The target is a cyanobacterial (Cyanophyceae) peptidase S24/S26A/S26B/S26C domain-containing protein, or possibly one domain of it.

Target sequence: MSFPAPDIGLVTTLDLNALLVKRPAATFFMRVAGDRMAGDCIHDGDLLVVDRSLPPVAGKLVVAALAGELVVRRIHRVEGQWHLLQPGSANLEAAQDFELWGMVTAIIHTV

Starting nanobody, numbered sequentially along the chain: DVQLVESGGGLVQPGGSLRLSCAYSGSTSSIITMDWYRQAPGKERELVAGIFFARAFGADSTNYADSVKGRFTISRDSAKNTVYLQMNSLKPEDTAVYYCNAKLFTRSDYYDYWGQGTQVTVSS

Modelled complex:
């Protein structure tokens, strides 16, 4: 006989730096401006934890330099090449000239 | 391909200073990051300092492990294709093999390149 798992459980010990900052020498915090990425659950004022030592992984969020701006996007691999997806979409960004800045490892959303 | 050659390691007394150099050559235009890692005997390799190239705009970004902040400084001289690690106020716990690493990103590839390492020994 088993009981269903609860929706919420108490966390009695938490070290937030240990949880979020695996490599301090490569970790940066970036504030999101605007709601362009709301379709990916990233909202204005969110704080991104970014690790600049990690390789890209298809389907994950990255910070990239695109058209002279730092943006947050999903990265995908299509026919052996890295592409960015449009915000909230499975469609590829039209611009192909971007630079990888870092991998987003956490999003801190204050309610 | 990118080649990395470290130099500047050696034996130094506690409180002393050393400057490590990492000369990079080859197909270097796609480098986005250069880092210094270290590995002490019996310990895992750790990232101690990173310099993240300003390719599109802005200035290079740097960051450090907590254990070396305020004592170590990473910098680069792009004219000489060299990254430096200035290590001041050295402690016995800084004893390790120090490795230079370069990360490259293109639309088709992501690569890590490593130097062979240089020994730093801090001993009285």
């Amino acid at each position: 006989m088993s009981f269903p798992a609860p929706d919420i459980g108490l966390v009695t010990t938490l070290d937030l730096n240990a949880l979020l900052v695996k490599r301090p020498a490569a970790t940066f915090f970036m504030r999101v401006a605007g709601d362009r990425m709301a379709g990916d659950c990233i909202h204005d004022g969110d704080l991104l934890v970014v690790d600049r030592s990690l390789p890209p992984v298809a389907g994950k969020l990255v910070v990239a330099a695109l058209a002279g701006e730092l943006v947050v996007r999903r990265i995908h691999r299509v026919e052996g090449q890295w592409h960015l997806l449009q915000p909230g979409s499975a469609n590829l960004e039209a611009a192909q000239d971007f630079e990888l800045w870092g991998m987003v490892t956490a999003i801190i959303h204050t309610v | 391909d990118v080649q990395l050659v470290e130099s500047g390691g050696g034996l130094v007394q506690p409180g002393g200073s050393l400057r490590l150099s990492c000369a990079y050559s080859g197909s270097t235009s796609s480098i986005i990051t250069m880092d210094w890692y270290r590995q002490a005997p019996g310990k895992e390799r750790e990232l101690v300092a990173g310099i993240f190239f300003a390719r599109a705009f802005g200035a290079d970004s740097t960051n450090y492990a907590d254990s070396v902040k305020g004592r170590f400084t990473i910098s680069r001289d792009s004219a000489k294709n060299t990254v430096y690690l200035q290590m001041n106020s050295l402690k016995p716990e800084d004893t390790a093999v120090y490795y230079c690493n370069a990360k490259l990103f293109t639309r088709s590839d992501y690569y890590d390149y490593w130097g062979q390492g240089t020994q730093v020994t801090v001993s009285s």

All structures and outcomes here are computed predictions, and none comes from a binding experiment.

The first mutant is R107→I, in the binder's CDR3. The arginine pairs backbone to backbone with target W82, hydrogen-bonds to H83 and the backbones of W82 and Q96, and rests against Q96 and F98. This mutant ranks far lower than the start, which remains the incumbent. Isoleucine keeps only the backbone pairing, while binder F105 gains contact with target E99. A short hydrocarbon side chain cannot replace arginine's hydrogen bonds, which may matter in this background.

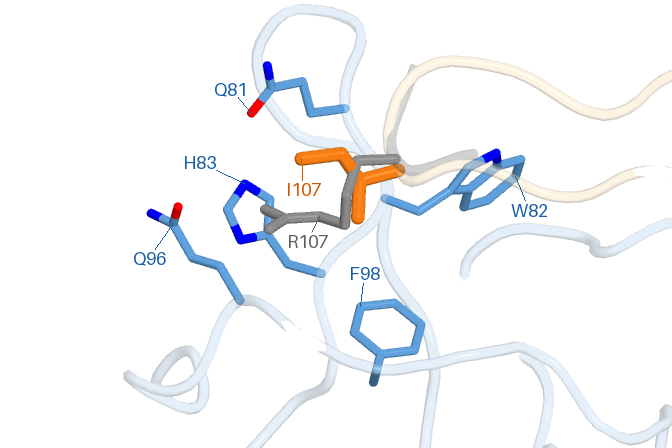
R107→I near target W82, H83, Q96 and F98, with the old side chain gray, the new one orange and target residues blue. Each close-up shows one of several predicted models, with close polar atoms joined by dashes; the text follows the consensus of the predictions, so the two can differ.

Y110→P replaces a CDR3 ring that lies against target P55, P56 and L100. The predicted effect is strongly negative, and the binder cannot be placed reliably. Proline removes the aromatic surface and constrains the backbone, and either could be responsible.

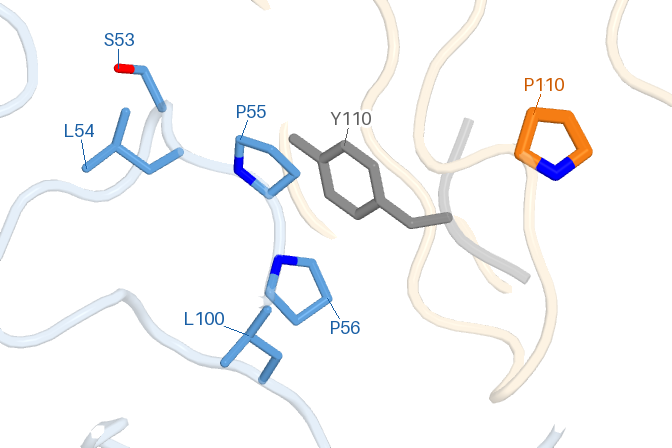
Y110→P beside target P55, P56 and L100.

Next, R107→T is combined with D109→G, replacing the arginine at target W82 and an aspartate that only grazes that residue. The pair ranks much lower, with no dependable model of the complex. Lost arginine contacts or a looser CDR3 could contribute, but the two cannot be separated here.

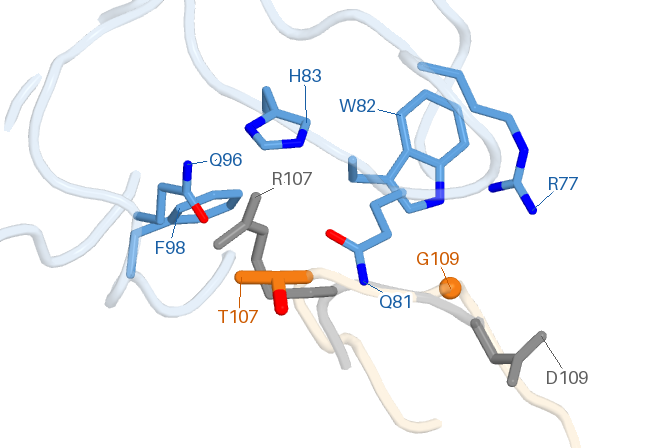
R107→T and D109→G near target R77, W82, H83 and Q96.

F52→Y and R107→L alter that arginine again, along with a CDR2 phenylalanine nestled against target A26, F28 and R52. Together they are expected to hurt badly, and the binding geometry becomes uncertain. Leucine lacks arginine's polar tip and tyrosine adds a hydroxyl at a close contact, so both are suspects.

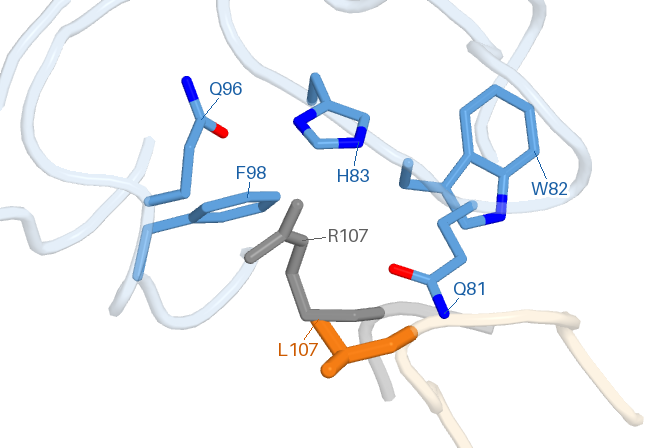
R107→L near target W82, H83, Q96 and F98.

F105→V with Y110→Q exchanges two CDR3 rings. The phenylalanine contacts target P56, W82, F98 and L100, and the tyrosine shares P56 and L100. This mutant falls far below the incumbent and yields no trustworthy pose. A small valine and a polar glutamine probably cover this hydrophobic patch poorly.

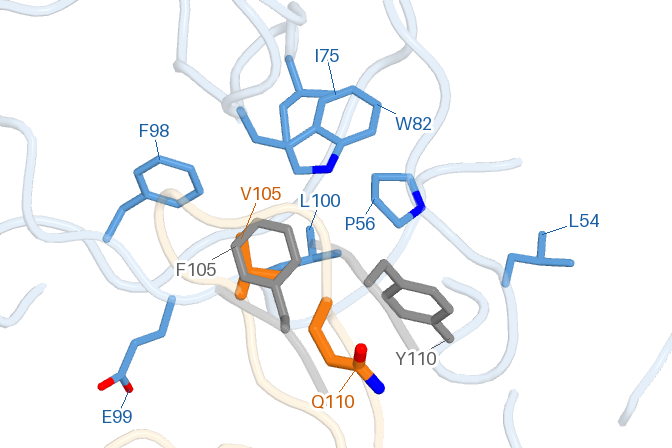
F105→V and Y110→Q among target P56, W82, F98 and L100.

L104→K changes a CDR3 residue with no persistent target contact. It ranks higher and becomes the incumbent. The lysine makes no lasting contact either, although binder I32 now touches target E99 and binder F57 leaves target E69. These shifts do not clearly explain the gain. Lysine may simply suit an exposed position better.

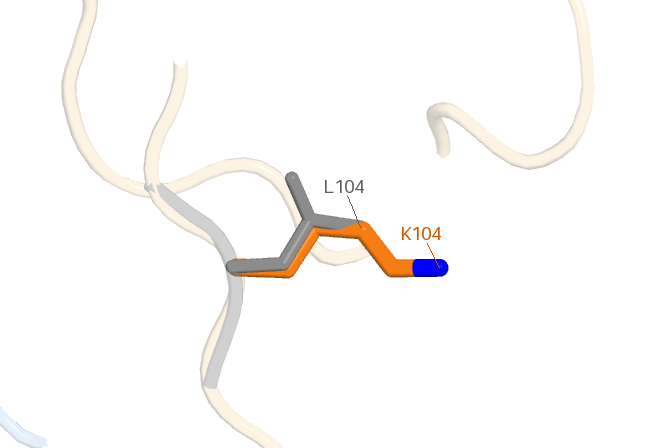
L104→K, with no target residue close enough to be drawn.

On this background, S108→T adds a methyl group to a CDR3 residue whose backbone hydrogen-bonds to target R77. The ranking is essentially unchanged, and serine stays. Threonine preserves the bond, as is reasonable for an interaction made by the main chain.

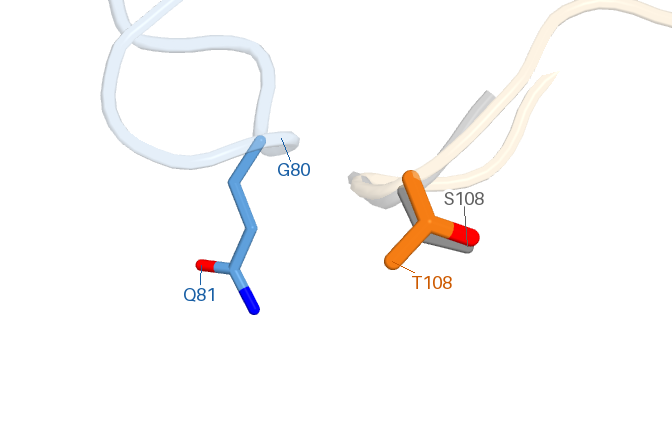
S108→T beside target G80 and Q81.

T33→S and F52→L shrink a CDR1 residue that brushes target R52 and the ring that meets target A26, F28 and R52. The predicted effect is large and negative, with no reliable placement of the binder. Losing the ring seems the likelier cause, though neither substitution is tested alone.

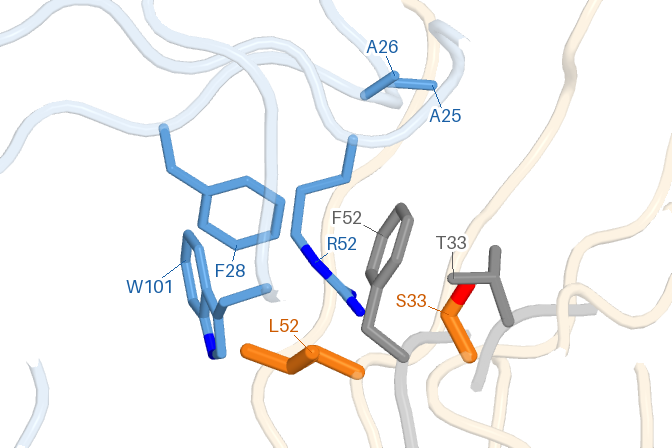
T33→S and F52→L near target A26, F28 and R52.

D109→G now appears by itself, at a position only lightly touching target R77 and W82. It is expected neither to help nor to hurt, and is not kept. Glycine retains those faint contacts, while binder I32 loses target E99. The aspartate seems to contribute little.

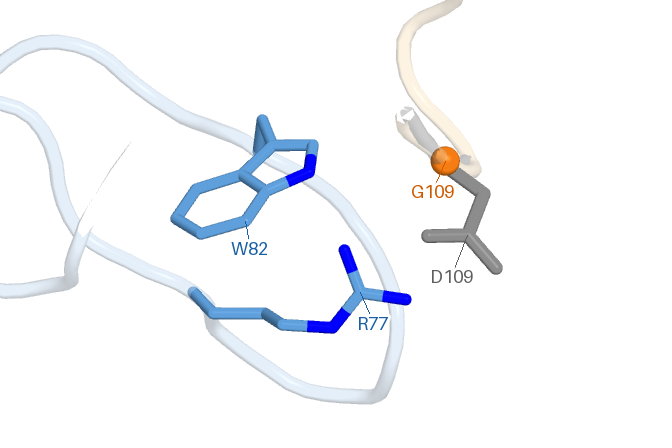
D109→G beside target R77 and W82.

D35→R reverses the charge of a CDR1 residue that has no stable contact with the target. The mutant ranks far lower, and its pose is uncertain. Contacts offer no explanation, but the longer, positive side chain could repel nearby target R52 or disturb the binder's own loops.

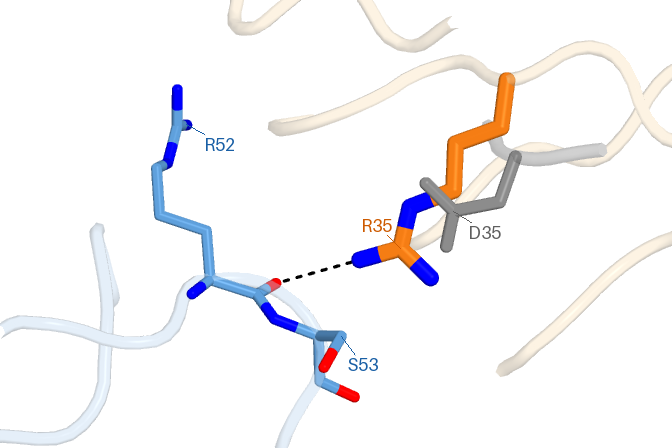
D35→R near target R52 and S53.

I32→Y and A54→D come together. The isoleucine, in CDR1, touches target E99, while the alanine, in CDR2, has no lasting partner. The pair ranks higher and joins K104 in the new incumbent. Y32 lies against target L100, and D54 forms a salt bridge with target R52 and a hydrogen bond to W101. In CDR3, F105 gains target I75 and Y110 loses L100. Charge pairing and aromatic packing are both plausible benefits, and neither can take sole credit.

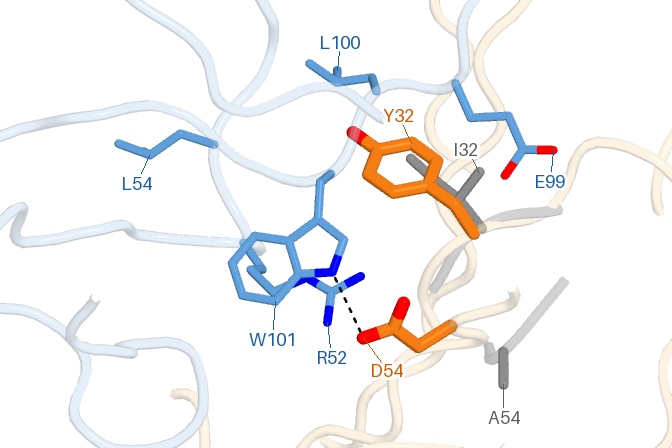
I32→Y and A54→D near target R52, E99, L100 and W101.

Y32→R with D54→P replaces both new residues, the ring on target L100 and the acid that engages R52 and W101. This is expected to hurt severely. R32 touches L100 and hydrogen-bonds to the backbones of L100 and W101, but brings its positive charge close to target R52. P54 has no steady partner, and binder L47 loses target R23. Trading attraction for repulsion probably outweighs the new bonds.

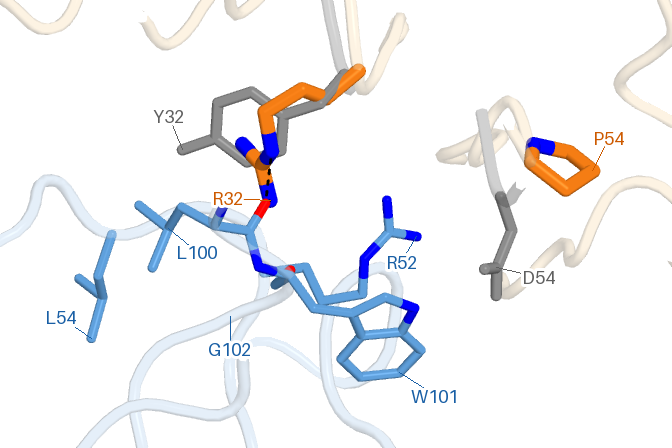
Y32→R and D54→P near target R52, L100 and W101.

D54→P is then paired with R107→S. The aspartate engages target R52 and W101, while this incumbent's arginine forms a salt bridge with target D97 alongside its contacts with W82, Q96 and F98. The predicted effect is negative. P54 merely rests on W101, and S107 keeps the W82 backbone pairing and hydrogen-bonds to Q81. Binder R55 gains a backbone hydrogen bond to target E99, and binder L47 again loses R23. Both D54→P mutants rank lower, suggesting that the acid matters, though serine may share the blame.

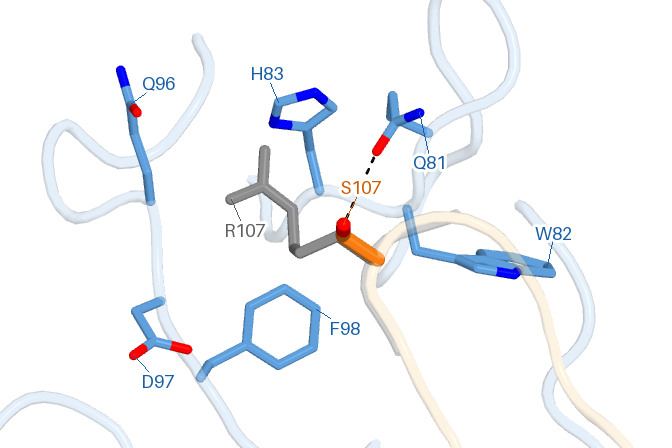
R107→S near target Q81, W82, D97 and F98.

R107→T with D109→G returns on the current background, where these residues form salt bridges with target D97 and R77, respectively. The ranking holds about level, and the incumbent stays. T107 keeps the W82 backbone pairing and the F98 contact and hydrogen-bonds to Q81, while G109 just skims W82. The same pair was very costly in the starting design, so the substitutions adopted since may make the interface less dependent on the arginine.

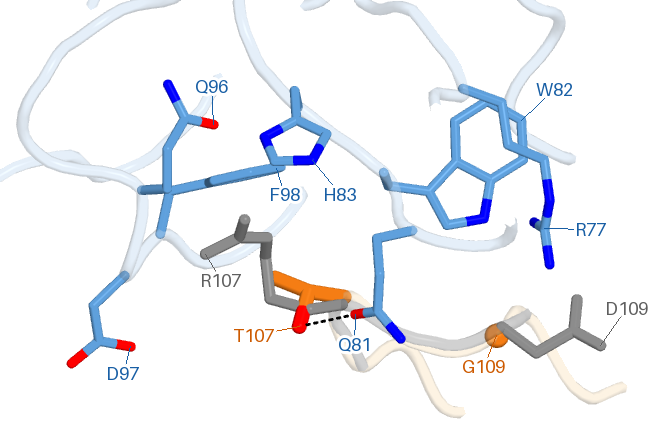
R107→T and D109→G near target R77, Q81, W82 and D97.

R107→T alone tests the arginine's contacts with target W82, Q96, D97 and F98. The predicted effect is neutral, and arginine is retained. Threonine holds the backbone pairing and still touches F98, while binder F105 loses target I75. The D97 salt bridge appears dispensable here.

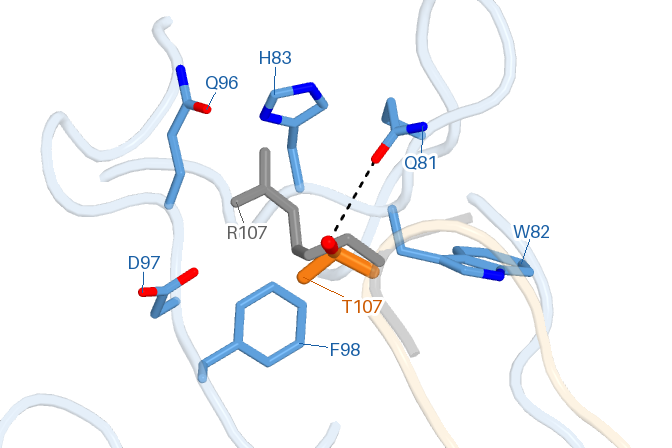
R107→T near target W82, Q96, D97 and F98.

F52→M and F53→Y alter neighboring CDR2 rings, the first set against target A26, F28 and R52, the second in marginal contact with R52. The mutant ranks far below the incumbent. Methionine touches R52 and W101 but abandons A26 and F28, Y53 finds no steady partner, and binder L47 loses target R23. Every mutant replacing F52 fares badly, which suggests a close fit for phenylalanine, although each carries a second substitution.

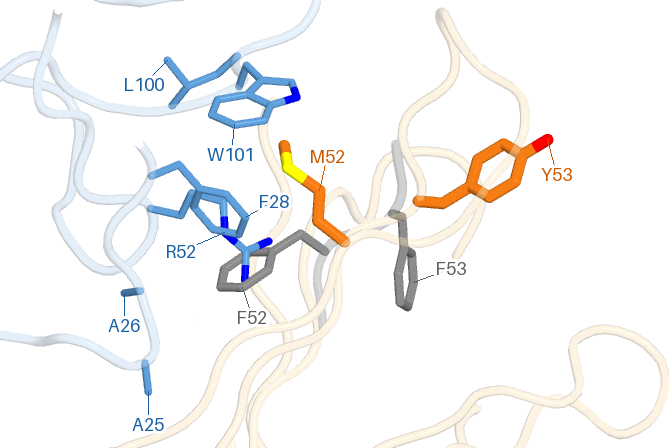
F52→M and F53→Y near target A26, F28, R52 and W101.

D109→F puts a ring in place of the aspartate paired with target R77. The ranking scarcely moves, so the incumbent stands. Phenylalanine gives up the salt bridge and only brushes W82. With glycine also tolerated, this position seems peripheral.

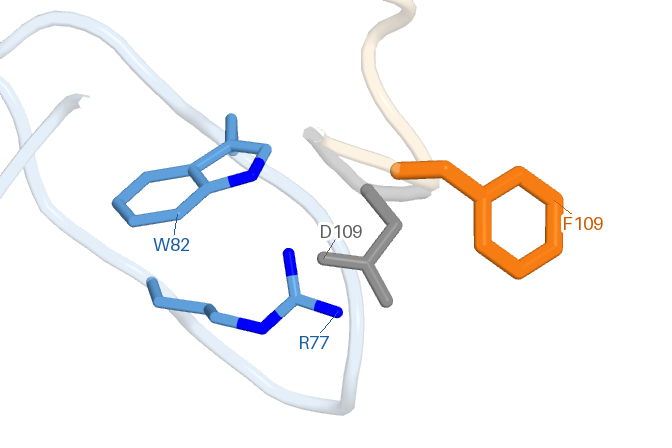
D109→F beside target R77 and W82.

The best design overall carries I32→Y, A54→D and L104→K. It ranks far higher than the start, and its interface is modelled with confidence.

Final sequence: DVQLVESGGGLVQPGGSLRLSCAYSGSTSSIYTMDWYRQAPGKERELVAGIFFDRAFGADSTNYADSVKGRFTISRDSAKNTVYLQMNSLKPEDTAVYYCNAKKFTRSDYYDYWGQGTQVTVSS

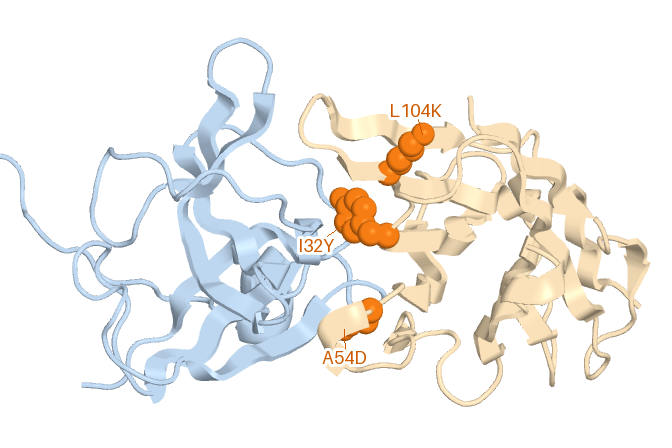
The final complex, with the target pale blue, the binder pale orange and side chains that differ from the start as orange spheres.

For this target, the predictions favor aromatic coverage of two patches. Binder F105 and Y110 cover the surface formed by target P55, P56, I75, W82, F98 and L100, with Y32 adding a ring at L100. Binder F52 meets target A26, F28 and R52. Nearby, framework residues L47, S61 and N63 contact the target's stretch from R23 to F28, though their importance is untested.

Around target R52, the predictions favor acidic binder residues, with aspartate at 54 and at 35, while binder R55 pairs with target E99. Lysine is preferred to leucine at 104 despite making no steady contact. Position 107 pairs its backbone with target W82, and arginine is the safest choice there, since threonine is tolerated only in the improved background. Position 108 accepts serine or threonine, and 109 is permissive. The changes to avoid are replacing the rings at 52, 105 or 110, placing proline at 54, and bringing positive charge toward target R52, bearing in mind that much of this evidence comes from paired substitutions.